Substitutions in a minibinder against TusB

The target was the sulfurtransferase complex subunit TusB, from Pseudomonadota.

Target sequence: MTLHLLSRMIETREVAALLNATLRPGDTCLFIQSGVYLAVNNRFGELFSSPVSETVNFRALADHVSARGLSDLLAPKIHTIDYTEFVTLSAENDKCITW

Starting binder sequence: SMSMKEKYIIALRKLEYNDSPEMLKALLASLAKQDRIDPEILKELEKLLEVYREKVEYYKKHGEPNPDVEEIYRAIKDFIEQLKKKLEN

Predicted starting complex, target first:
């Protein structure tokens, strides 16, 4: 399984399409740093509209979300995690892709 | 089930294959929240620092500096230096 790090805004359709085409069932998308803005309700739904997204785990680093004042704005599918859970994800996934 | 020490070591070793400054910085931020860092984790960080020192030199020698590799090297170096200052006080 693959851990996808979403660390910045995705501003082009080409990158968004590539991300969605790369997702596989059971993968985890983790929003960090400026990438947490992608986890906000309307933006999240626009980015992850493909059927495979229903089989993907969506997480955001809690500290990065709260630092930007986004805690109440996250899409319903997003679960926040702490750094300990991040380390676990990093160790347990076979691959990591940074977008 | 793996211990947290083992998880950190595995995650750090995976960095050699990813060259992700974001992954490194998150791992270091997690370590920075701990009162004490396990000596085995420090040893792994020192190994990784040497790996990245060699990578920085490789890209410079071949005329194509890699900003991600340089960022990782600097972040590990700074983190280890900060840890050593803490131990001196």
């Amino acid at each position: 399984m693959t851990l996808h790090l979403l660390s910045r805004m995705i501003e082009t359709r080409e990158v968004a399409a590539l991300l969605n085409a790369t997702l596989r069932p059971g993968d985890t998308c983790l929003f960090i740093q400026s990438g947490v803005y992608l986890a906000v309700n309307n933006r999240f739904g626009e980015l992850f509209s493909s059927p495979v997204s229903e089989t993907v785990n969506f997480r955001a680093l809690a500290d990065h979300v709260s630092a930007r004042g986004l805690s109440d704005l996250l899409a319903p599918k997003i679960h926040t995690i702490d750094y300990t859970e991040f380390v676990t994800l990093s160790a347990e996934n076979d691959k990591c892709i940074t977008w | 089930s793996m211990s947290m020490k083992e998880k950190y070591i595995i995650a750090l070793r995976k960095l050699e294959y990813n060259d992700s400054p974001e992954m490194l910085k998150a791992l270091l931020a997690s370590l920075a929240k701990q009162d004490r860092i396990d000596p085995e984790i420090l040893k792994e960080l020192e190994k990784l620092l040497e790996v990245y020192r060699e990578k920085v030199e490789y890209y410079k020698k071949h005329g194509e500096p890699n900003p991600d590799v340089e960022e990782i090297y600097r972040a590990i170096k700074d983190f280890i230096e900060q840890l050593k200052k803490k131990l001196e006080n």

Every structure and outcome here was computed, and none was measured in an experiment.

Mutant 1. Changing binder alanine 29 to valine made the predicted hold on the target far tighter. Both side chains lay against the target's Tyr83 from the binder's helix 2, but branched valine probably covered more of the aromatic ring. Contacts also changed elsewhere, with binder Met2, Lys25 and Leu27 gaining some and Lys7 and Ser20 losing hydrogen bonds. This mutant became the incumbent, the best design so far.

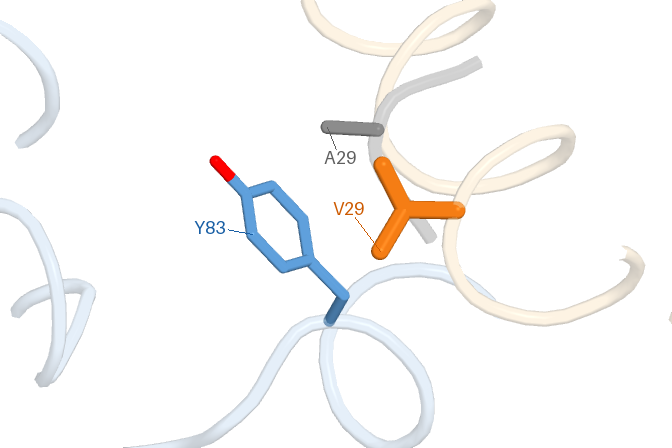
Alanine 29 to valine beside target Tyr83, with the old side chain gray, the new one orange and target residues blue. Dashes in these pictures mark polar contacts in a single prediction; only those that persist from model to model count as bonds in the text.

Mutant 2. Serine 20 to leucine with methionine 23 to threonine was predicted to make the binder bind worse. In the loop, Leu20 reached target Cys96, where serine had only grazed Leu5. In helix 2, the shorter Thr23 gave up methionine's packing against target Ser90 and Cys96. The pair was discarded, its separate effects unresolved.

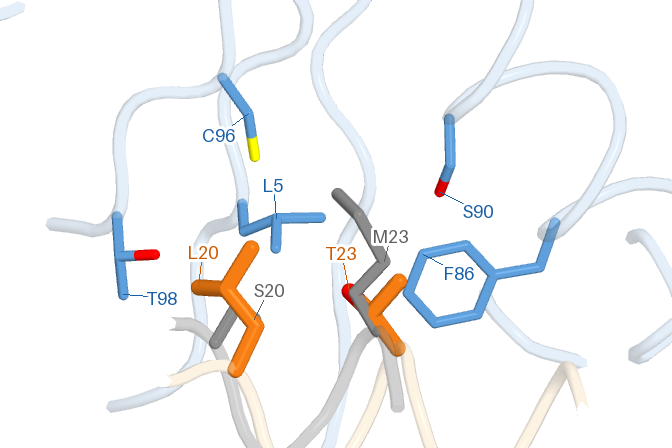
Methionine 23 to threonine and serine 20 to leucine, with target Leu5, Phe86, Ser90, Cys96 and Thr98.

Mutant 3. Lysine 25 to isoleucine was predicted to be affinity-lowering. This helix 2 lysine had rested against target Tyr83, whereas isoleucine made no lasting contact. Lysine's long, flexible chain probably supplied reach that a branched residue lacked. Lys25 stayed.

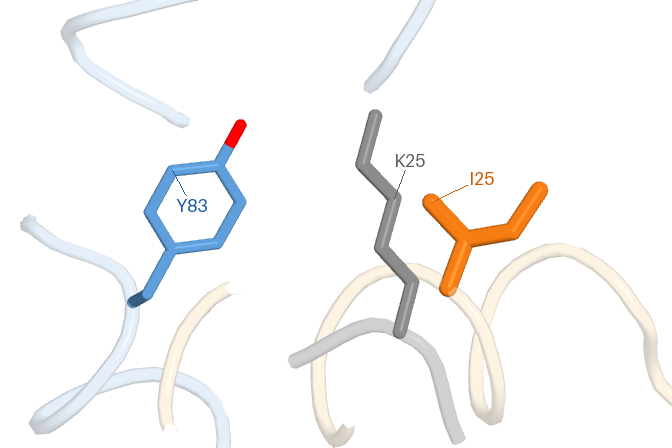
Lysine 25 to isoleucine, with target Tyr83.

Mutant 4. For alanine 11 to leucine with alanine 26 to glycine, predicted affinity declined from the incumbent's. Leu11, in helix 1, pressed against target Val87 and Ser90, which alanine had only brushed. Gly26, in helix 2, lacked the methyl group that had met target Tyr83 and Phe86. Neither substitution was kept.

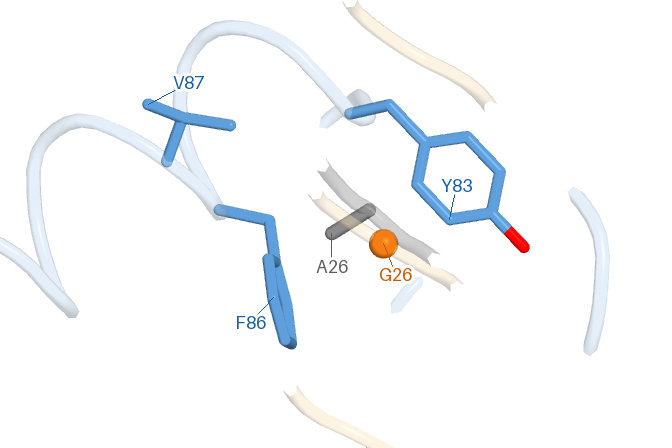
Alanine 26 to glycine, with target Tyr83, Phe86 and Val87.

Mutant 5. Changing methionine 2 to leucine and asparagine 18 to glutamine left the modelled hold far looser. Near the binder's N-terminus, Met2 had lain against target Ala91 and Glu92, and leucine kept neither contact. The longer Gln18, in helix 1, met target Cys96 more fully, but binder Met4 lost target Val87. The incumbent stood.

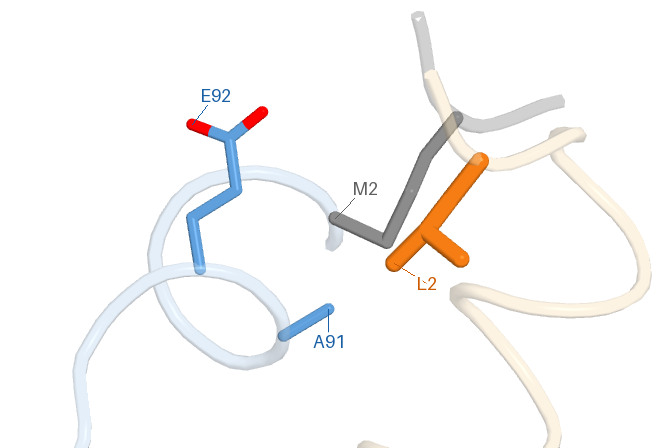
Methionine 2 to leucine, with target Ala91 and Glu92.

Mutant 6. Methionine 2 to leucine with lysine 7 to proline was expected to make the binder bind far worse. Leu2 again left the target, and Pro7 lost lysine's packing against target Thr88 and Ala91. Proline has no backbone amide hydrogen and may have distorted helix 1, which would explain why binder Met4 also left target Thr84 and Val87. Both substitutions were dropped.

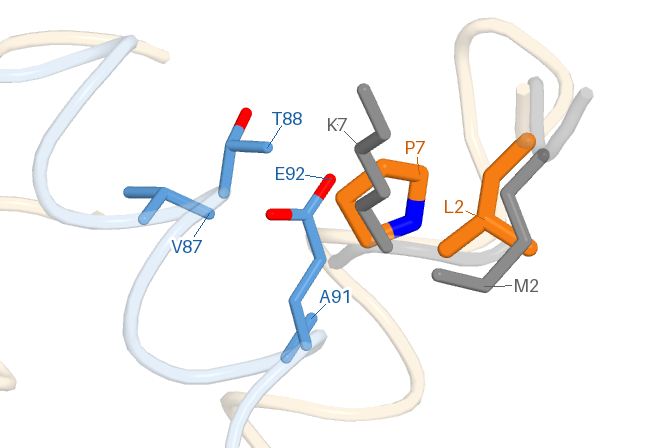
Lysine 7 to proline and methionine 2 to leucine, with target Val87, Thr88, Ala91 and Glu92.

Mutant 7. Isoleucine 10 to arginine with methionine 23 to threonine was modelled as affinity-enhancing. Arg10, in helix 1, preserved the contact with target Ala91 and added a hydrogen bond to its backbone. Thr23 again only skimmed the target. The new bond was a plausible source of the gain, although neither substitution was tested alone. Both entered the incumbent.

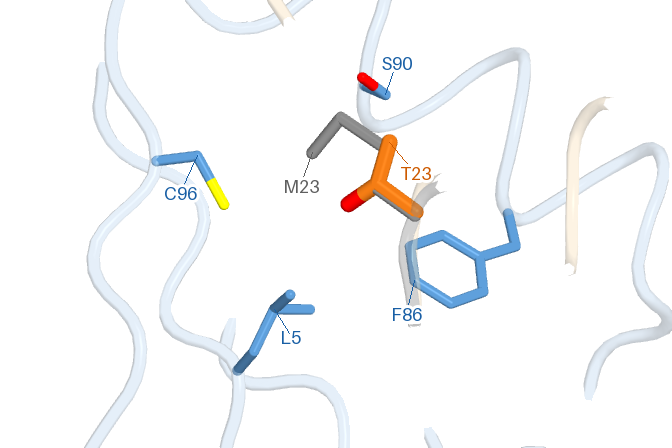
Methionine 23 to threonine, with target Leu5, Phe86, Ser90 and Cys96.

Mutant 8. With lysine 14 to histidine and alanine 32 to lysine, predicted affinity improved on the incumbent's. His14, in helix 1, retained hydrogen bonds to the target backbone at Ser90 and Asn93, and traded the one at Ala91 for packing. Its compact polar ring seemed suited to both jobs, and binder Ala11 also settled against target Ser90. Position 32, in helix 2, stayed off the target, but an indirect contribution remained possible. Both were carried forward.

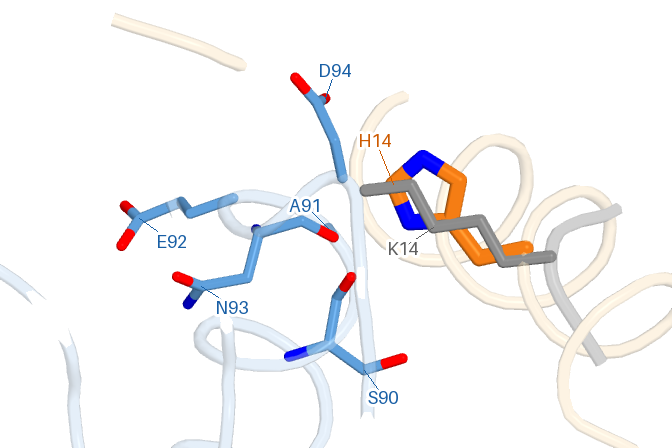
Lysine 14 to histidine, with target Ser90, Ala91, Glu92, Asn93 and Asp94.

Mutant 9. Changing glutamine 34 to lysine left the predicted hold neither appreciably tighter nor looser. Neither side chain engaged the target from this loop, so the added charge presumably had no partner. Gln34 stayed.

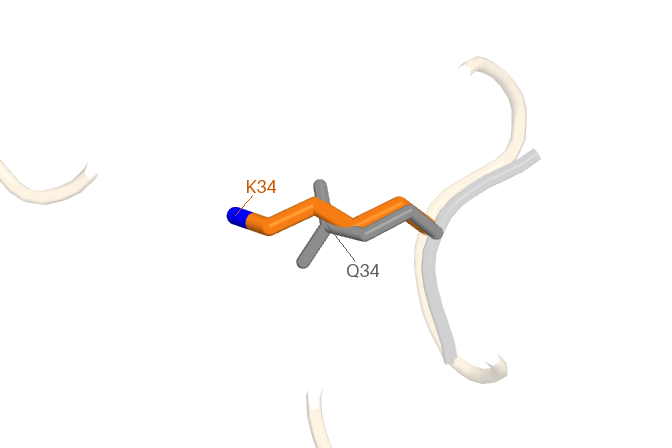
Glutamine 34 to lysine, with no target residue close enough to draw.

Mutant 10. Arginine 10 to tryptophan with alanine 26 to tryptophan was predicted to make binding far worse. The complex could not be modelled reliably, so the new contacts were unknown. Ala26 had fitted against target Tyr83 and Phe86, probably leaving too little room for an indole, but replacing Arg10 beside target Ala91 could also have mattered. The pair was rejected.

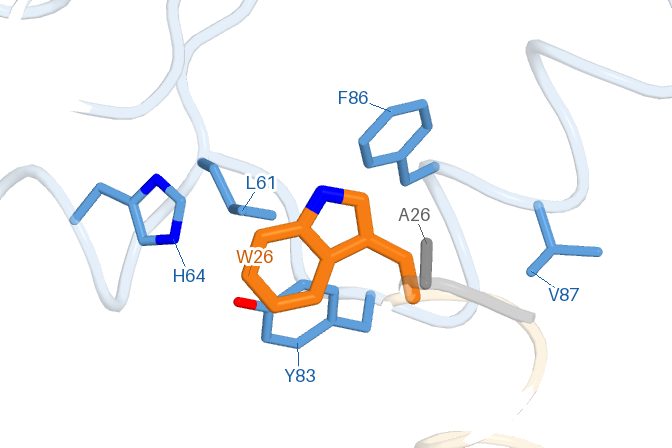
Alanine 26 to tryptophan, laid onto the earlier design's pose, with target Leu61, His64, Tyr83, Phe86 and Val87.

Mutant 11. Serine 20 to leucine with alanine 26 to glycine was computed to be affinity-lowering. The binder shifted on the target, bringing Leu20 against target Ile32 and Gln33, while Gly26 lost Phe86 and only grazed Tyr83. Binder Ala11 and His14 both came away from target Ala91. The incumbent remained.

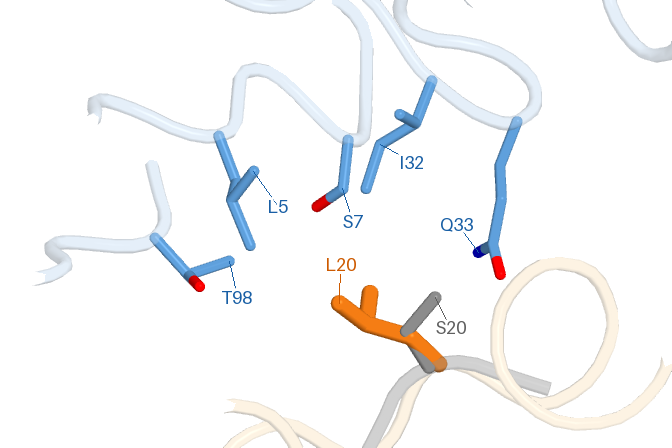
Serine 20 to leucine, with the old binder laid onto the new pose and target Leu5, Ser7, Ile32, Gln33 and Thr98 drawn.

Mutant 12. For serine 20 to leucine alone, predicted affinity fell below the incumbent's. Leucine reached target Cys96, but binder Ala11 lost its packing and His14 lost its hydrogen bond to target Asn93. Making room for a larger loop residue apparently disturbed contacts elsewhere, consistent with the decline in every Leu20 mutant. Ser20 stayed.

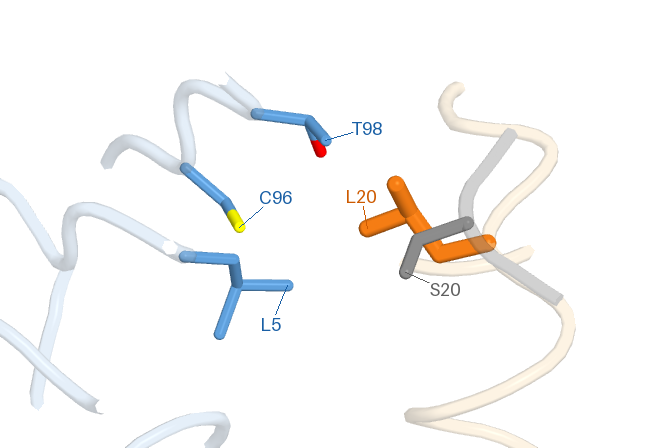
Serine 20 to leucine, with target Leu5, Cys96 and Thr98.

Mutant 13. Changing alanine 11 to leucine and glutamine 34 to lysine made the predicted hold far looser. Leu11 touched target Val87 and Ser90 instead of Ser90 and Ala91, and binder His14 lost its bond to Ser90 and its packing against Ala91. Lys34 remained off the target and had been neutral alone, so leucine was the likely cause, perhaps by crowding helix 1. Neither was kept.

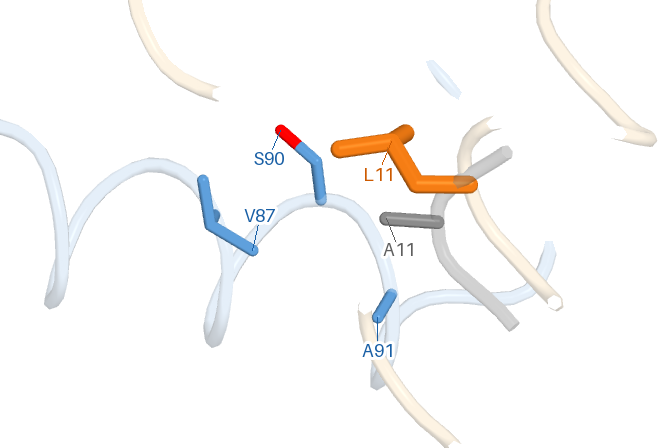
Alanine 11 to leucine, with target Val87, Ser90 and Ala91.

Mutant 14. With leucine 27 to valine and glutamine 34 to lysine, the binder was expected to bind about as before. Val27, in helix 2, still met target Val87, and Lys34 made no contact. A smaller hydrophobic residue apparently sufficed, even though binder Ala11 lost its packing. The incumbent was retained.

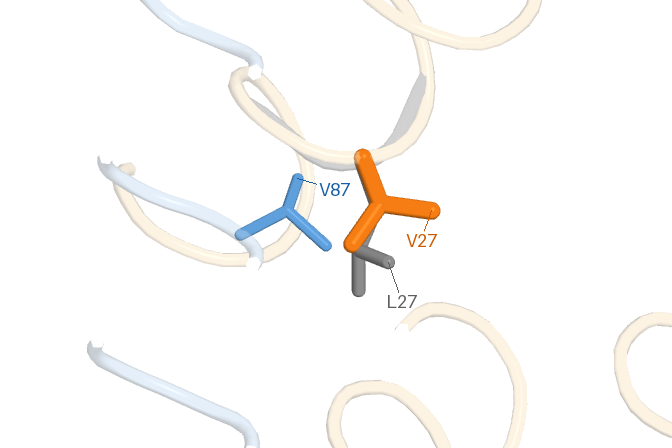
Leucine 27 to valine, with target Val87.

Mutant 15. Alanine 26 to glycine alone was predicted to be affinity-lowering. Close contact with target Tyr83 and Phe86 faded, and binder Ser30 lost its hydrogen bond to target Thr84. Glycine probably left a gap and made helix 2 less stable, which new hydrogen bonds from helix 1 did not offset. Ala26 stayed.

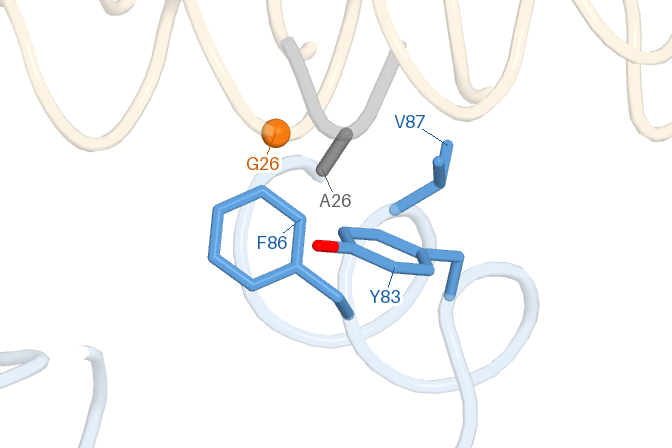
Alanine 26 to glycine, with target Tyr83, Phe86 and Val87.

Mutant 16. For glutamate 22 to lysine with valine 29 to phenylalanine, predicted affinity declined steeply. These helix 2 positions had touched target Ile32 and Tyr83, respectively, but the mutant had no dependable placement. Charge reversal near target Arg8, a salt-bridge partner of Glu22 in the starting design, or crowding at Tyr83 might have been responsible. Both were discarded.

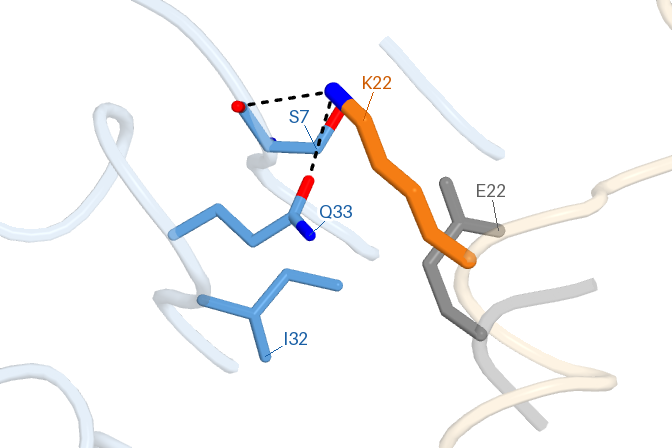
Glutamate 22 to lysine, with target Ser7, Ile32 and Gln33.

Mutant 17. Changing lysine 7 to arginine and serine 30 to glycine made the modelled hold far looser. Lys7 had lain along target Thr88 and Ala91, and Ser30, in helix 2, had hydrogen-bonded to target Thr84. Glycine removed that hydroxyl, but the mutant's position was too uncertain for contacts to explain the loss. The incumbent stood.

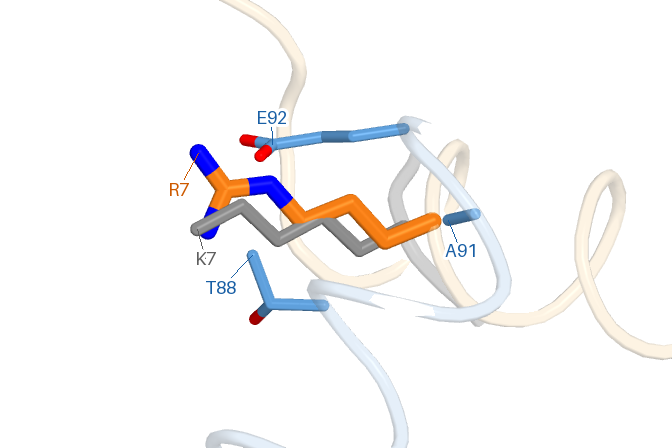
Lysine 7 to arginine, with target Thr88, Ala91 and Glu92.

Mutant 18. Histidine 14 to tyrosine was predicted to make the binder bind far worse. Tyrosine bonded to the target backbone at Asn93, Asp94 and Lys95 but abandoned Ser90 and Ala91, as did binder Ala11. The larger ring probably displaced helix 1 from a patch that both lysine and histidine had engaged. His14 stayed.

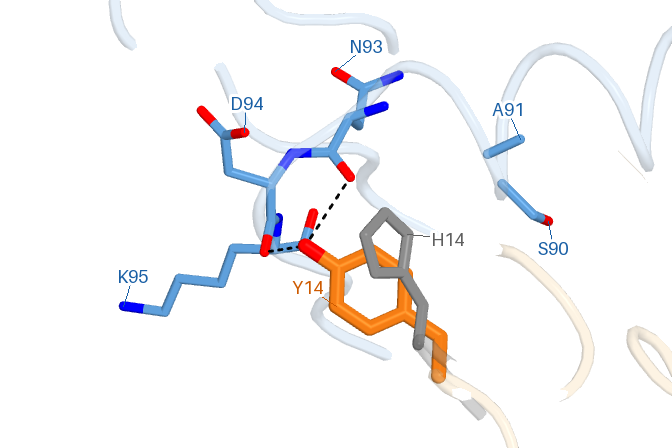
Histidine 14 to tyrosine, with target Ser90, Ala91, Asn93, Asp94 and Lys95.

Mutant 19. Methionine 4 to alanine with leucine 27 to isoleucine was modelled as affinity-lowering. Ala4, in helix 1, no longer reached target Thr84 and Val87, whereas Ile27 still met Val87. Since valine had been tolerated at position 27, losing methionine was the likelier cause, though it was not isolated. Neither was kept.

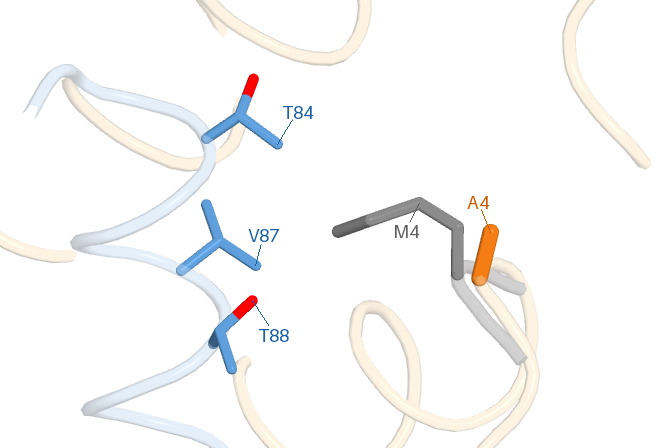
Methionine 4 to alanine, with target Thr84, Val87 and Thr88.

The best design was mutant 8, predicted to bind far better than the start, with a confidently modelled interface. It carried Arg10, His14, Thr23, Val29 and Lys32. Arg10 still touched target Ala91, although its hydrogen bond was no longer evident.

Final binder sequence: SMSMKEKYIRALRHLEYNDSPETLKALLVSLKKQDRIDPEILKELEKLLEVYREKVEYYKKHGEPNPDVEEIYRAIKDFIEQLKKKLEN

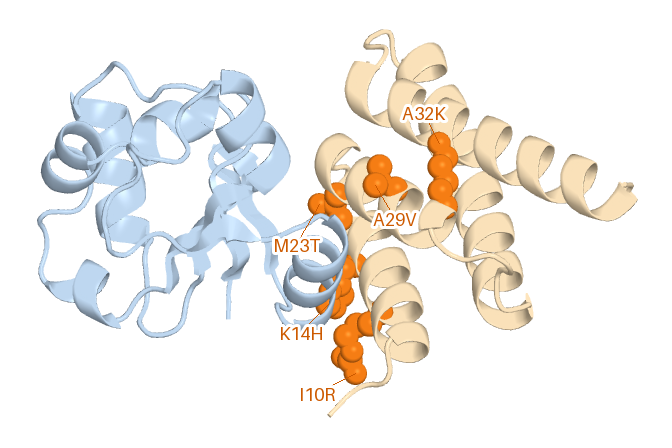
The whole final complex, with the target pale blue, the binder pale orange and side chains that differ from the start as orange spheres.

The predictions favored two binder helices fitted closely around the target's helix from Tyr83 to Glu92. On binder helix 2, they favored valine at 29 and lysine at 25 near target Tyr83, alanine at 26 against Tyr83 and Phe86, and an aliphatic residue at 27 against Val87. On binder helix 1, they favored a small residue at 11 against target Ser90 and Ala91, and histidine at 14 bonding to the backbone of Ser90 and Asn93. Evidence from paired substitutions also supported keeping binder Met2, Met4, Lys7, Arg10, Glu22 and Ser30.

The predictions disfavored glycine at binder position 26, isoleucine at 25, leucine at 20 and tyrosine at 14. Less directly, they argued against leucine at 11, proline within helix 1, and large aromatic residues at 10, 26 or 29. Larger side chains often made new contacts at the expense of existing ones.